Reshaping a nanobody against a bacterial CutC homolog

The starting design is a 126-residue nanobody (VHH) that lies across helices and neighboring loops of a bacterial homolog of the copper homeostasis protein CutC, using its framework as well as its CDRs. All structures and binding effects here come from computation, and none was measured.

Target sequence: MTITIREAAVDSVEAAKQARRKGANRIELSSHLELGGLTPDTRTIIDTLMAVEDVPVVIMVRPRGGDFAYDDAELQQMQDSLQQIADLGGQYVTFGVVRNHQLDFDAMMLLINHAHELHLEVIMHMAFDHIAQESQQNVMQWLSDHHVKRILTHGGMLETPITDLLSELQTLVNTSPPDLTILPGGGVTVANAQRIANTLGVTEVHGSKIV

Starting nanobody: QVQLQESGGGLVQAGGSLRLSCAASERDPGTIITGWFRQGPGKEREFAAAIASRGGSTYYADSVKGRFTISRDNDKNTVYLQMNSLKPDDTAVYYCAAEVRRPGGGGLLSRIDYYWGQGTQVTVSS

Here is the predicted structure of the unmutated complex.
Amino acid sequence: MTITIREAAVDSVEAAKQARRKGANRIELSSHLELGGLTPDTRTIIDTLMAVEDVPVVIMVRPRGGDFAYDDAELQQMQDSLQQIADLGGQYVTFGVVRNHQLDFDAMMLLINHAHELHLEVIMHMAFDHIAQESQQNVMQWLSDHHVKRILTHGGMLETPITDLLSELQTLVNTSPPDLTILPGGGVTVANAQRIANTLGVTEVHGSKIV
Amino acid sequence: QVQLQESGGGLVQAGGSLRLSCAASERDPGTIITGWFRQGPGKEREFAAAIASRGGSTYYADSVKGRFTISRDNDKNTVYLQMNSLKPDDTAVYYCAAEVRRPGGGGLLSRIDYYWGQGTQVTVSS
């Protein structure tokens, strides 16, 4: 499989520029990658969008570290972030709300509807891996029905190397709706990306060391 | 197509002021952000200031916050950068830039086009 998209996870404009120079085709922009990525500040968003204008920039919407079970105040912060990202010229956002190993459908609906009103495209990130395995197929269909474009997934918990999760990832790839892209990440690097893409039959990969 | 023309650069002593102008060739209702980037000698281009079309919110790099003020005159399709308390480190070529949303994406996807001016030199002597 030819890799057509190498999405680099970065948390600064300088890292975004470097990843682009090294051949990244898409940027995922966060702050605080040591916490798994949080919403970047407005200066970082503007600077990055205009510095790497020739590739898509996916902007993290995540108000805190830890779990993905957000309360009403945190959901309001996420909605404020969506509006702010749109006002700054962002086009792509990533978020996920998961509670008790299930997708929080009400929160996801609220955020997706708001993002779409703002002409933002929505990606689901690795919060997906916290959903109970027996529910993941129904969640993929639901996300596709609500026009989510992509799921970033490790195929399981990050403590397990991605090479031990290839059968789980293969199942997600083989059973995903046609309009939904399965994006492998977490331990995908320049050294192993082609092997993983060949094994899974995918053309898109994600990592902090993907270039 | 929008064309951006900078003016107002020049030589100024430290502590002085300059006002840069960025005139757009036409009003484009798709304009989202207009702003200024700068590139000093031997440095990479960096963000300085921006103004949003929606709500007129302004954004500043930390290095210029409190000294520079960005503003817009919609009747003249012009964005201004008032630069006060100038320092030798502010010496740079200043580029006007704009983000413009284009129709023609599917309802959920919009295309953003980016436009850059030619640049205007600001030199701050010590």
């Amino acid at each position: 499989m030819t890799i057509t998209i190498r999405e680099a996870a970065v948390d600064s404009v300088e890292a975004a520029k470097q990843a682009r120079r090294k051949g990244a085709n898409r940027i995922e922009l966060s702050s605080h990658l040591e916490l798994g990525g949080l919403t970047p500040d407005t200066r970082t968003i503007i600077d990055t969008l205009m510095a790497v204008e020739d590739v898509p920039v996916v902007i993290m919407v995540r108000p805190r570290g830890g779990d993905f079970a957000y309360d009403d105040a945190e959901l309001q912060q996420m909605q404020d972030s969506l509006q702010q990202i749109a006002d700054l010229g962002g086009q792509y956002v990533t978020f996920g709300v998961v509670r008790n190993h299930q997708l929080d459908f009400d929160a996801m609906m609220l955020l997706i509807n708001h993002a779409h009103e703002l002409h933002l495209e929505v990606i689901m990130h690795m919060a997906f891996d916290h959903i109970a395995q027996e529910s993941q197929q129904n969640v993929m269909q639901w996300l596709s029905d609500h026009h989510v474009k992509r799921i970033l997934t490790h195929g399981g918990m990050l403590e397990t190397p991605i090479t031990d999760l290839l059968s789980e990832l293969q199942t997600l790839v083989n059973t995903s709706p046609p309009d939904l892209t399965i994006l492998p990440g977490g331990g995908v690097t320049v050294a192993n990306a082609q092997r993983i893409a060949n094994t899974l039959g995918v053309t898109e990969v994600h990592g902090s060391k993907i270039v | 197509q929008v064309q951006l023309q900078e003016s107002g650069g020049g030589l100024v002593q430290a502590g002085g002021s300059l006002r840069l102008s960025c005139a757009a060739s036409e009003r484009d209702p798709g304009t989202i952000i207009t702003g200024w980037f700068r590139q000093g000698p031997g440095k990479e281009r960096e963000f300085a200031a921006a103004i949003a079309s929606r709500g007129g919110s302004t954004y500043y790099a930390d290095s210029v916050k409190g000294r520079f003020t960005i503003s817009r005159d919609n009747d003249k399709n012009t964005v201004y950068l008032q630069m006060n308390s100038l320092k030798p480190d502010d010496t740079a070529v200043y580029y006007c830039a704009a983000e413009v949303r284009r129709p023609g994406g599917g309802g959920l996807l919009s295309r953003i086009d980016y436009y850059w001016g030619q640049g205007t030199q600001v030199t701050v002597s010590s």

Numbering runs sequentially along each chain, with no antibody scheme. Nanobody Phe37, Glu99, Tyr114 and Trp116 gather around target Met50, while Phe47 rests on target Arg43 and Ile46. Nanobody Ile33 and Tyr59 meet target Leu88, and CDR3 residues Ser110 and Ile112 lie along target Gln91. Each variant is compared with the parent sequence, meaning the best design so far.

The combination I33V, A50M and R101L is predicted to impair binding severely. In the parent, Ile33 sits against target Leu88, while Ala50 and Arg101 only graze target Ile46 and His119, respectively. The variant cannot be placed reliably on the target, so contacts cannot identify the culprit.

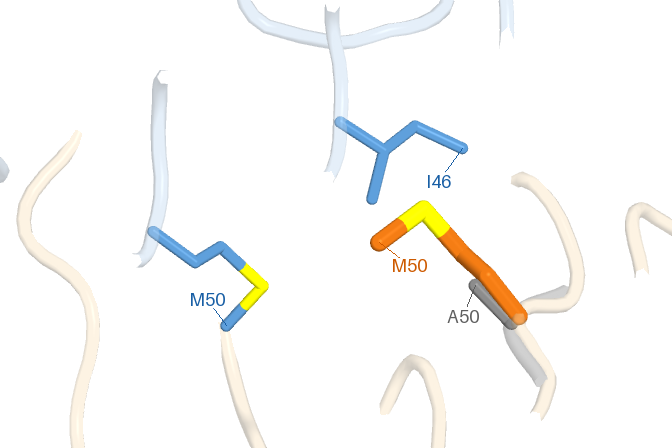
A50M overlaid on the parent's pose near target Ile46 and Met50, with the old side chain gray, the new one orange and target residues blue. Here and below, any dashes link polar atoms that lie close in one sampled model; only those that persist from model to model count as bonds in the text.

Pairing G107M with L108V is predicted to be tolerated, without gain. Leu108 gives up a marginal contact with target Glu121, and neither new CDR3 side chain settles on the target. The parent stays.

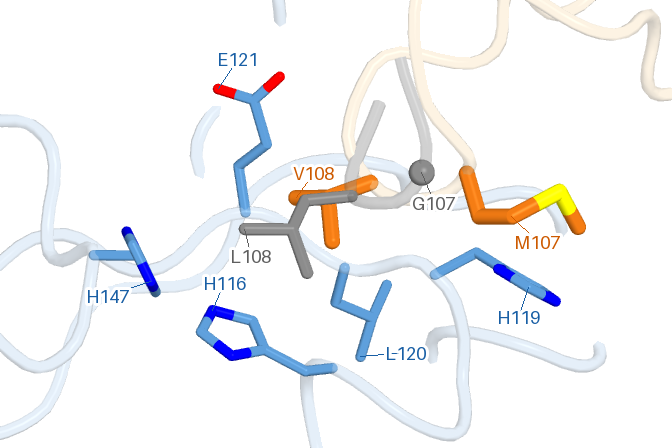
G107M and L108V near target His119, Leu120 and Glu121.

S110R on its own ranks level with the parent and is not kept. Ser110 makes a backbone hydrogen bond to target Gln91, whereas arginine just brushes that residue, so the added charge seems to find no partner.

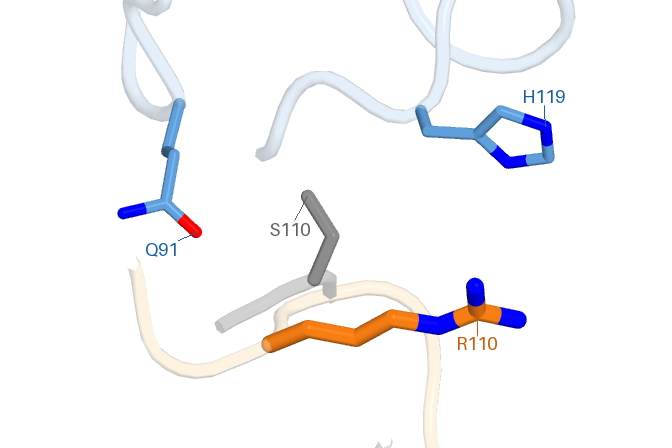
S110R beside target Gln91 and His119.

Together, I32N and R54K are computed to be highly unfavorable. Ile32 in CDR1 originally covers target Gly89, and Arg54 in CDR2 skims target Gln83, Asp87 and Leu118. Losing the nonpolar cover may matter, but the variant yields no trustworthy complex in which to check.

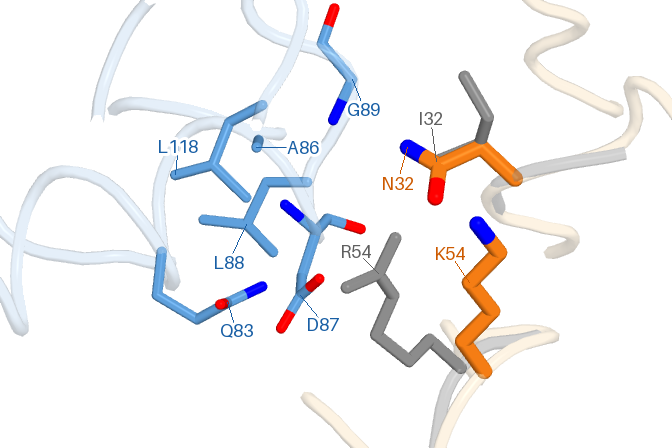
I32N and R54K overlaid on the parent's pose, with target Gln83, Asp87, Gly89 and Leu118.

S57R with L109P is predicted to improve binding. Ser57 in CDR2 has no stable partner, but arginine reaches target Gln83 and forms a salt bridge with Asp87. Proline in CDR3 meanwhile gives up the leucine's packing against target Tyr92 and Glu121. The new charge pair is a plausible source of the gain, though neither substitution is tested alone. Both enter the parent sequence.

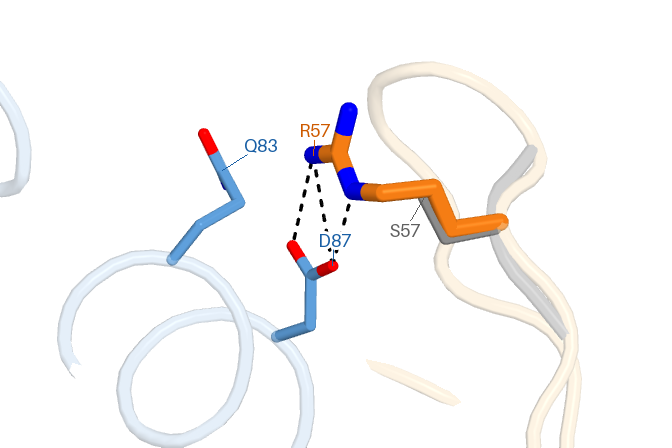
S57R with target Gln83 and Asp87, the earlier nanobody overlaid on the new pose.

The single substitution I112T ranks higher and is carried forward. Isoleucine merely leans on target Gln91, while threonine hydrogen-bonds to it. Nanobody Arg101 also gains contact with Gln91 and a hydrogen bond to the backbone of target Gly89. A small hydroxyl side chain probably suits this loop's exposed polar groups better than a hydrocarbon does.

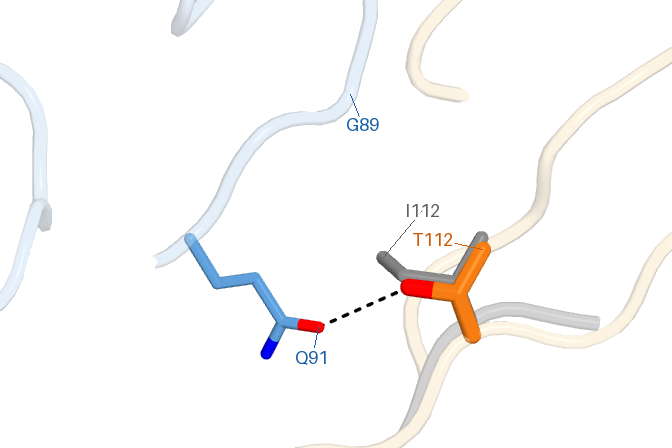
I112T next to target Gly89 and Gln91.

Combining I33A, E99I and L108F is predicted to be advantageous, and all three join the parent sequence. Shrinking residue 33 takes it off target Leu88, which Ile99 now contacts, whereas Glu99 lay against target Met50. Phe108 spreads over target His119, Leu120 and Glu121, where leucine had no lasting contact. Nanobody Arg101 and Thr112 now hydrogen-bond to the backbones of target Gly90 and Gly89, respectively, although Arg57 and Tyr59 lose some packing. Removing a carboxylate from a nonpolar patch makes chemical sense, but the credit belongs to the set.

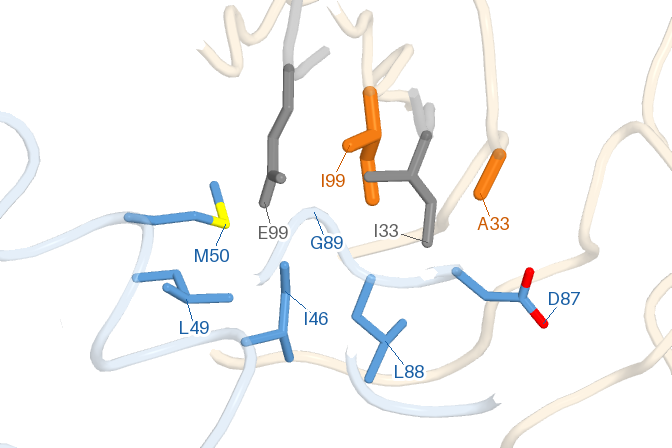
E99I and I33A among target Ile46, Met50, Asp87 and Leu88.

A variant carrying A50I, Y59S and R101T ranks far lower. Ile50 makes fuller contact with target Leu88 than alanine did. However, Ser59 loses the tyrosine's packing on target Gln84 and Asp87 and its hydrogen bond to Asp87, and Thr101 loses the bond to target Gly90. The shorter side chains probably cannot span those gaps.

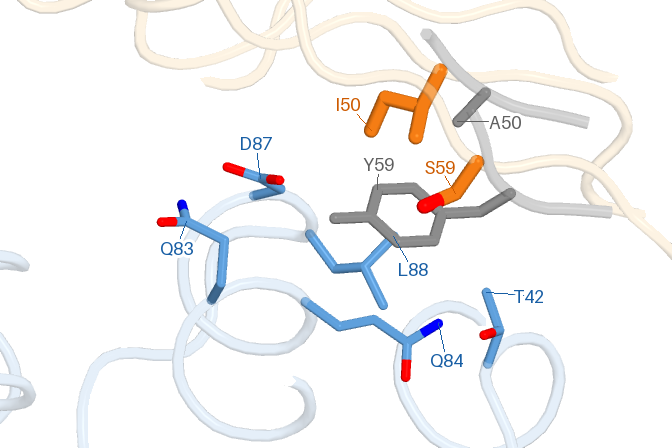
Y59S and A50I with target Gln84, Asp87 and Leu88.

A52L, T112I and Y114I are jointly predicted to be very damaging. Residue 52 still touches target Asp87, and residue 114 still touches Met50 and Glu53, but Ile112 loses the hydrogen bond to target Gly89. Contacts shift elsewhere too, and the salt bridge from framework Glu46 to target Arg43 disappears. The result agrees with the earlier preference for threonine at 112, though altered shapes at 52 and 114 may contribute.

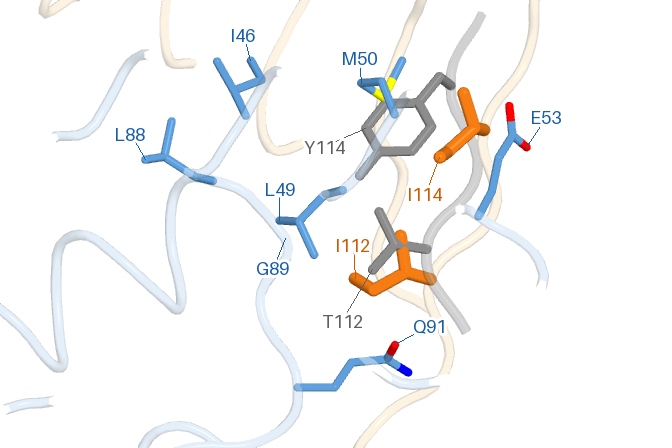
Y114I and T112I with target Met50, Glu53, Gly89 and Gln91.

The lone reversion F108L is computed to be neutral, and the parent keeps phenylalanine. Leucine loses the ring's contacts with target His119, Leu120 and Glu121, so these apparently add little. That points toward I33A, E99I or both as the source of the earlier gain.

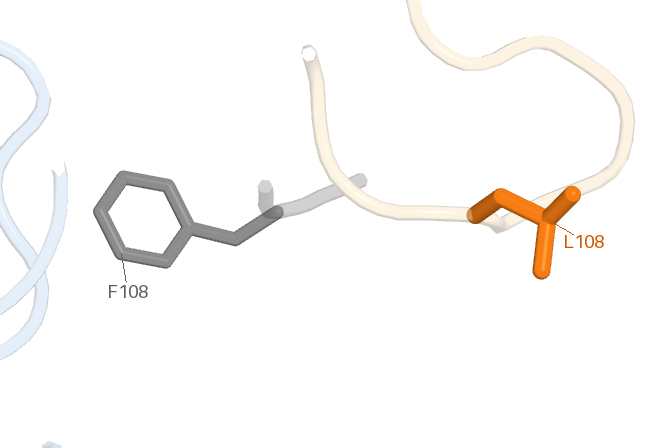
F108L, the earlier nanobody overlaid on the new pose, with no target residue near enough to draw.

With R101T, S110Q and Y114L, binding is predicted to be impaired. Gln110 preserves the backbone hydrogen bond to target Gln91. Thr101 lets go of target Gly90, though, and Leu114 holds target Met50 but no longer reaches Glu53. Either loss could be responsible.

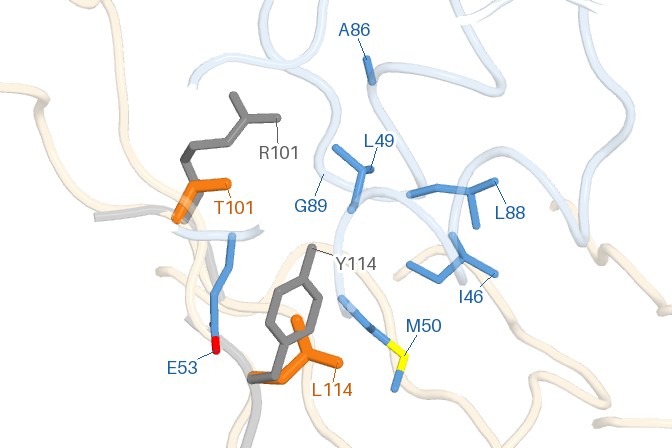
Y114L and R101T near target Met50, Glu53 and Gly89.

The set R57A, S110H and T112E is computed to be unfavorable. Alanine removes the salt bridge to target Asp87, while His110 keeps the backbone bond to Gln91. Glu112 hydrogen-bonds to target Gln91 instead of the Gly89 backbone, and nanobody Arg101 and Tyr114 lose target Gly90 and Glu53, respectively. Both the missing charge pair and the disturbed loop contacts are reasonable suspects.

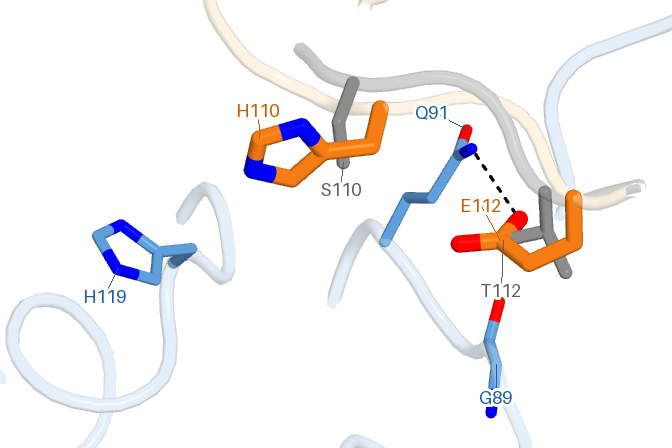
T112E and S110H beside target Gly89, Gln91 and His119.

Introducing F108R, S110L and T112S is predicted to be tolerated, leaving the parent in place. Arg108 only grazes target Glu121, while Leu110 keeps the backbone bond to Gln91 and adds contact with His119. Ser112 reproduces threonine's hydrogen bond to target Gly89, which suggests that the hydroxyl matters more than the methyl group.

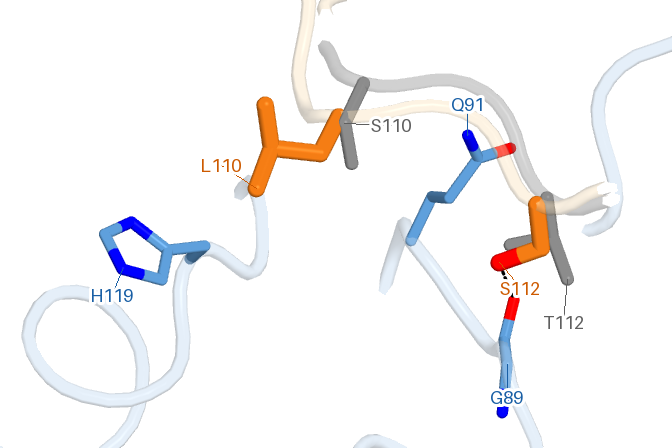
T112S and S110L with target Gly89, Gln91 and His119.

R101Y plus P109S ranks lower. Tyrosine hovers near target Gln91 and His119 without replacing arginine's bond to Gly90, and serine loses the contact that Pro109 makes with target Tyr92 in the current parent. Every variant replacing Arg101 has ranked lower, though always with other substitutions present.

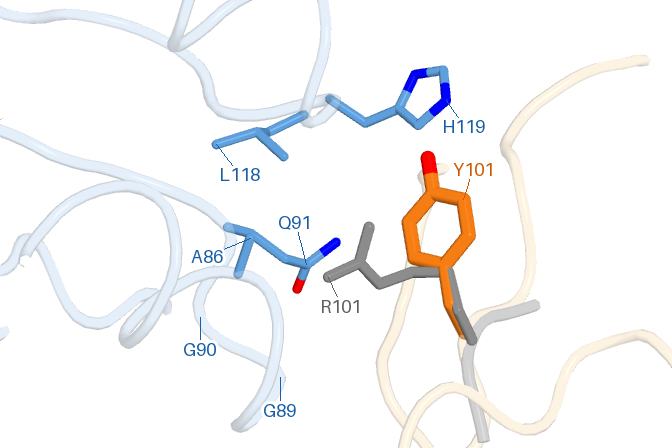
R101Y near target Gly90, Gln91 and His119.

For A33R with F108Y, the computed effect is strongly unfavorable. Unlike the small alanine, Arg33 presses against target Ile46 and Leu88 and hydrogen-bonds to the Leu88 backbone. Nanobody Ile99 shifts from Leu88 to Met50, the bonds from Arg101 and Ser110 to the target loop vanish, and Tyr108 has no stable contact. Since position 108 tolerates other changes, a bulky charge in the nonpolar patch is the likelier cause.

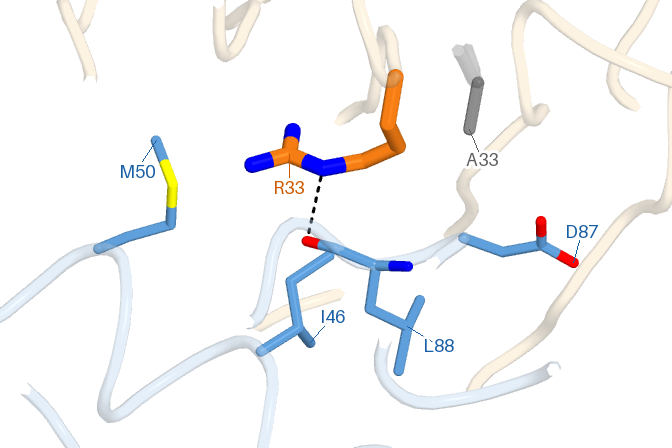
A33R among target Ile46, Met50, Asp87 and Leu88.

Changing a stretch of CDR3 with F108L, P109L and S110F leaves the ranking essentially unchanged, and the variant is not adopted. Residue 108 moves to target Val55 and Pro56, Leu109 makes backbone hydrogen bonds to Gln91 and Tyr92, and Phe110 retains its bond to Gln91. In exchange, Ile99 leaves target Leu88, and Arg101 and Thr112 lose their bonds to the target glycines. The new contacts appear to offset the old ones.

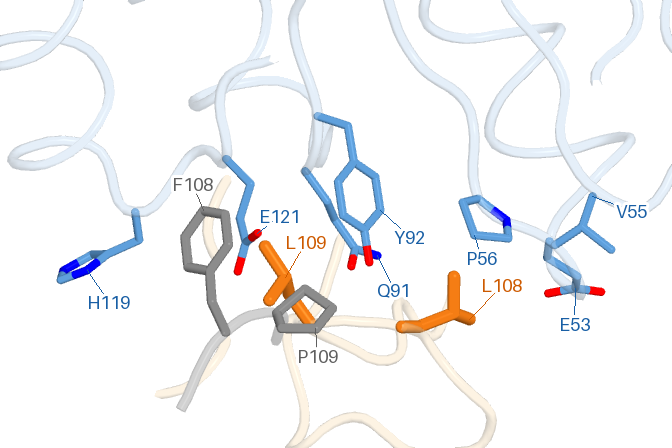
P109L and F108L with target Val55, Pro56, Gln91 and Tyr92.

The best design overall carries I33A, S57R, E99I, L108F, L109P and I112T. It ranks far higher than the start, and its interface is predicted with confidence.

Final nanobody: QVQLQESGGGLVQAGGSLRLSCAASERDPGTIATGWFRQGPGKEREFAAAIASRGGRTYYADSVKGRFTISRDNDKNTVYLQMNSLKPDDTAVYYCAAIVRRPGGGGFPSRTDYYWGQGTQVTVSS

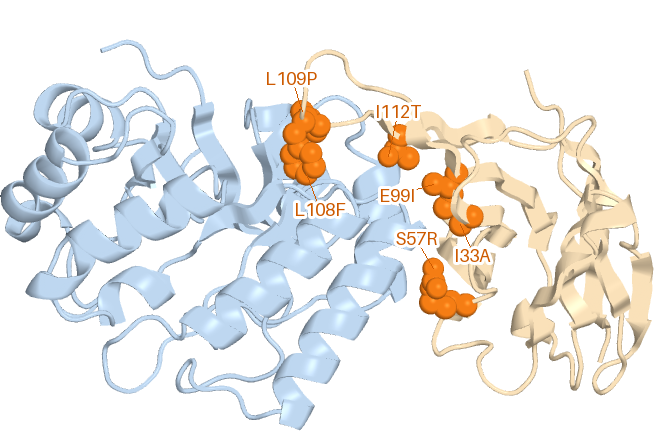
The final complex, with the target pale blue, the nanobody pale orange and side chains that differ from the start as orange spheres.

Against this target, the predictions favor a nonpolar center with polar contacts around it. Nanobody Phe37, Phe47, Tyr114 and Trp116 cover the helix bearing target Ile46 and Met50, and Ile99, paired with a small residue at 33, meets target Leu88. Nanobody Arg57 and Tyr59 offer target Asp87 a positive charge and a hydrogen bond, while framework Glu44 and Glu46 pair with target Lys17 and Arg43. The target loop from Gly89 to Gln91 appears well served by arginine at 101 and a small hydroxyl side chain at 112.

Nanobody positions 108 and 110 are permissive, the latter probably because it bonds through its backbone. The predictions argue against a bulky charged residue at 33, isoleucine or glutamate at 112, and shorter side chains at 57, 59, 101 or 114, with the caution that most of these warnings come from substitutions made in groups.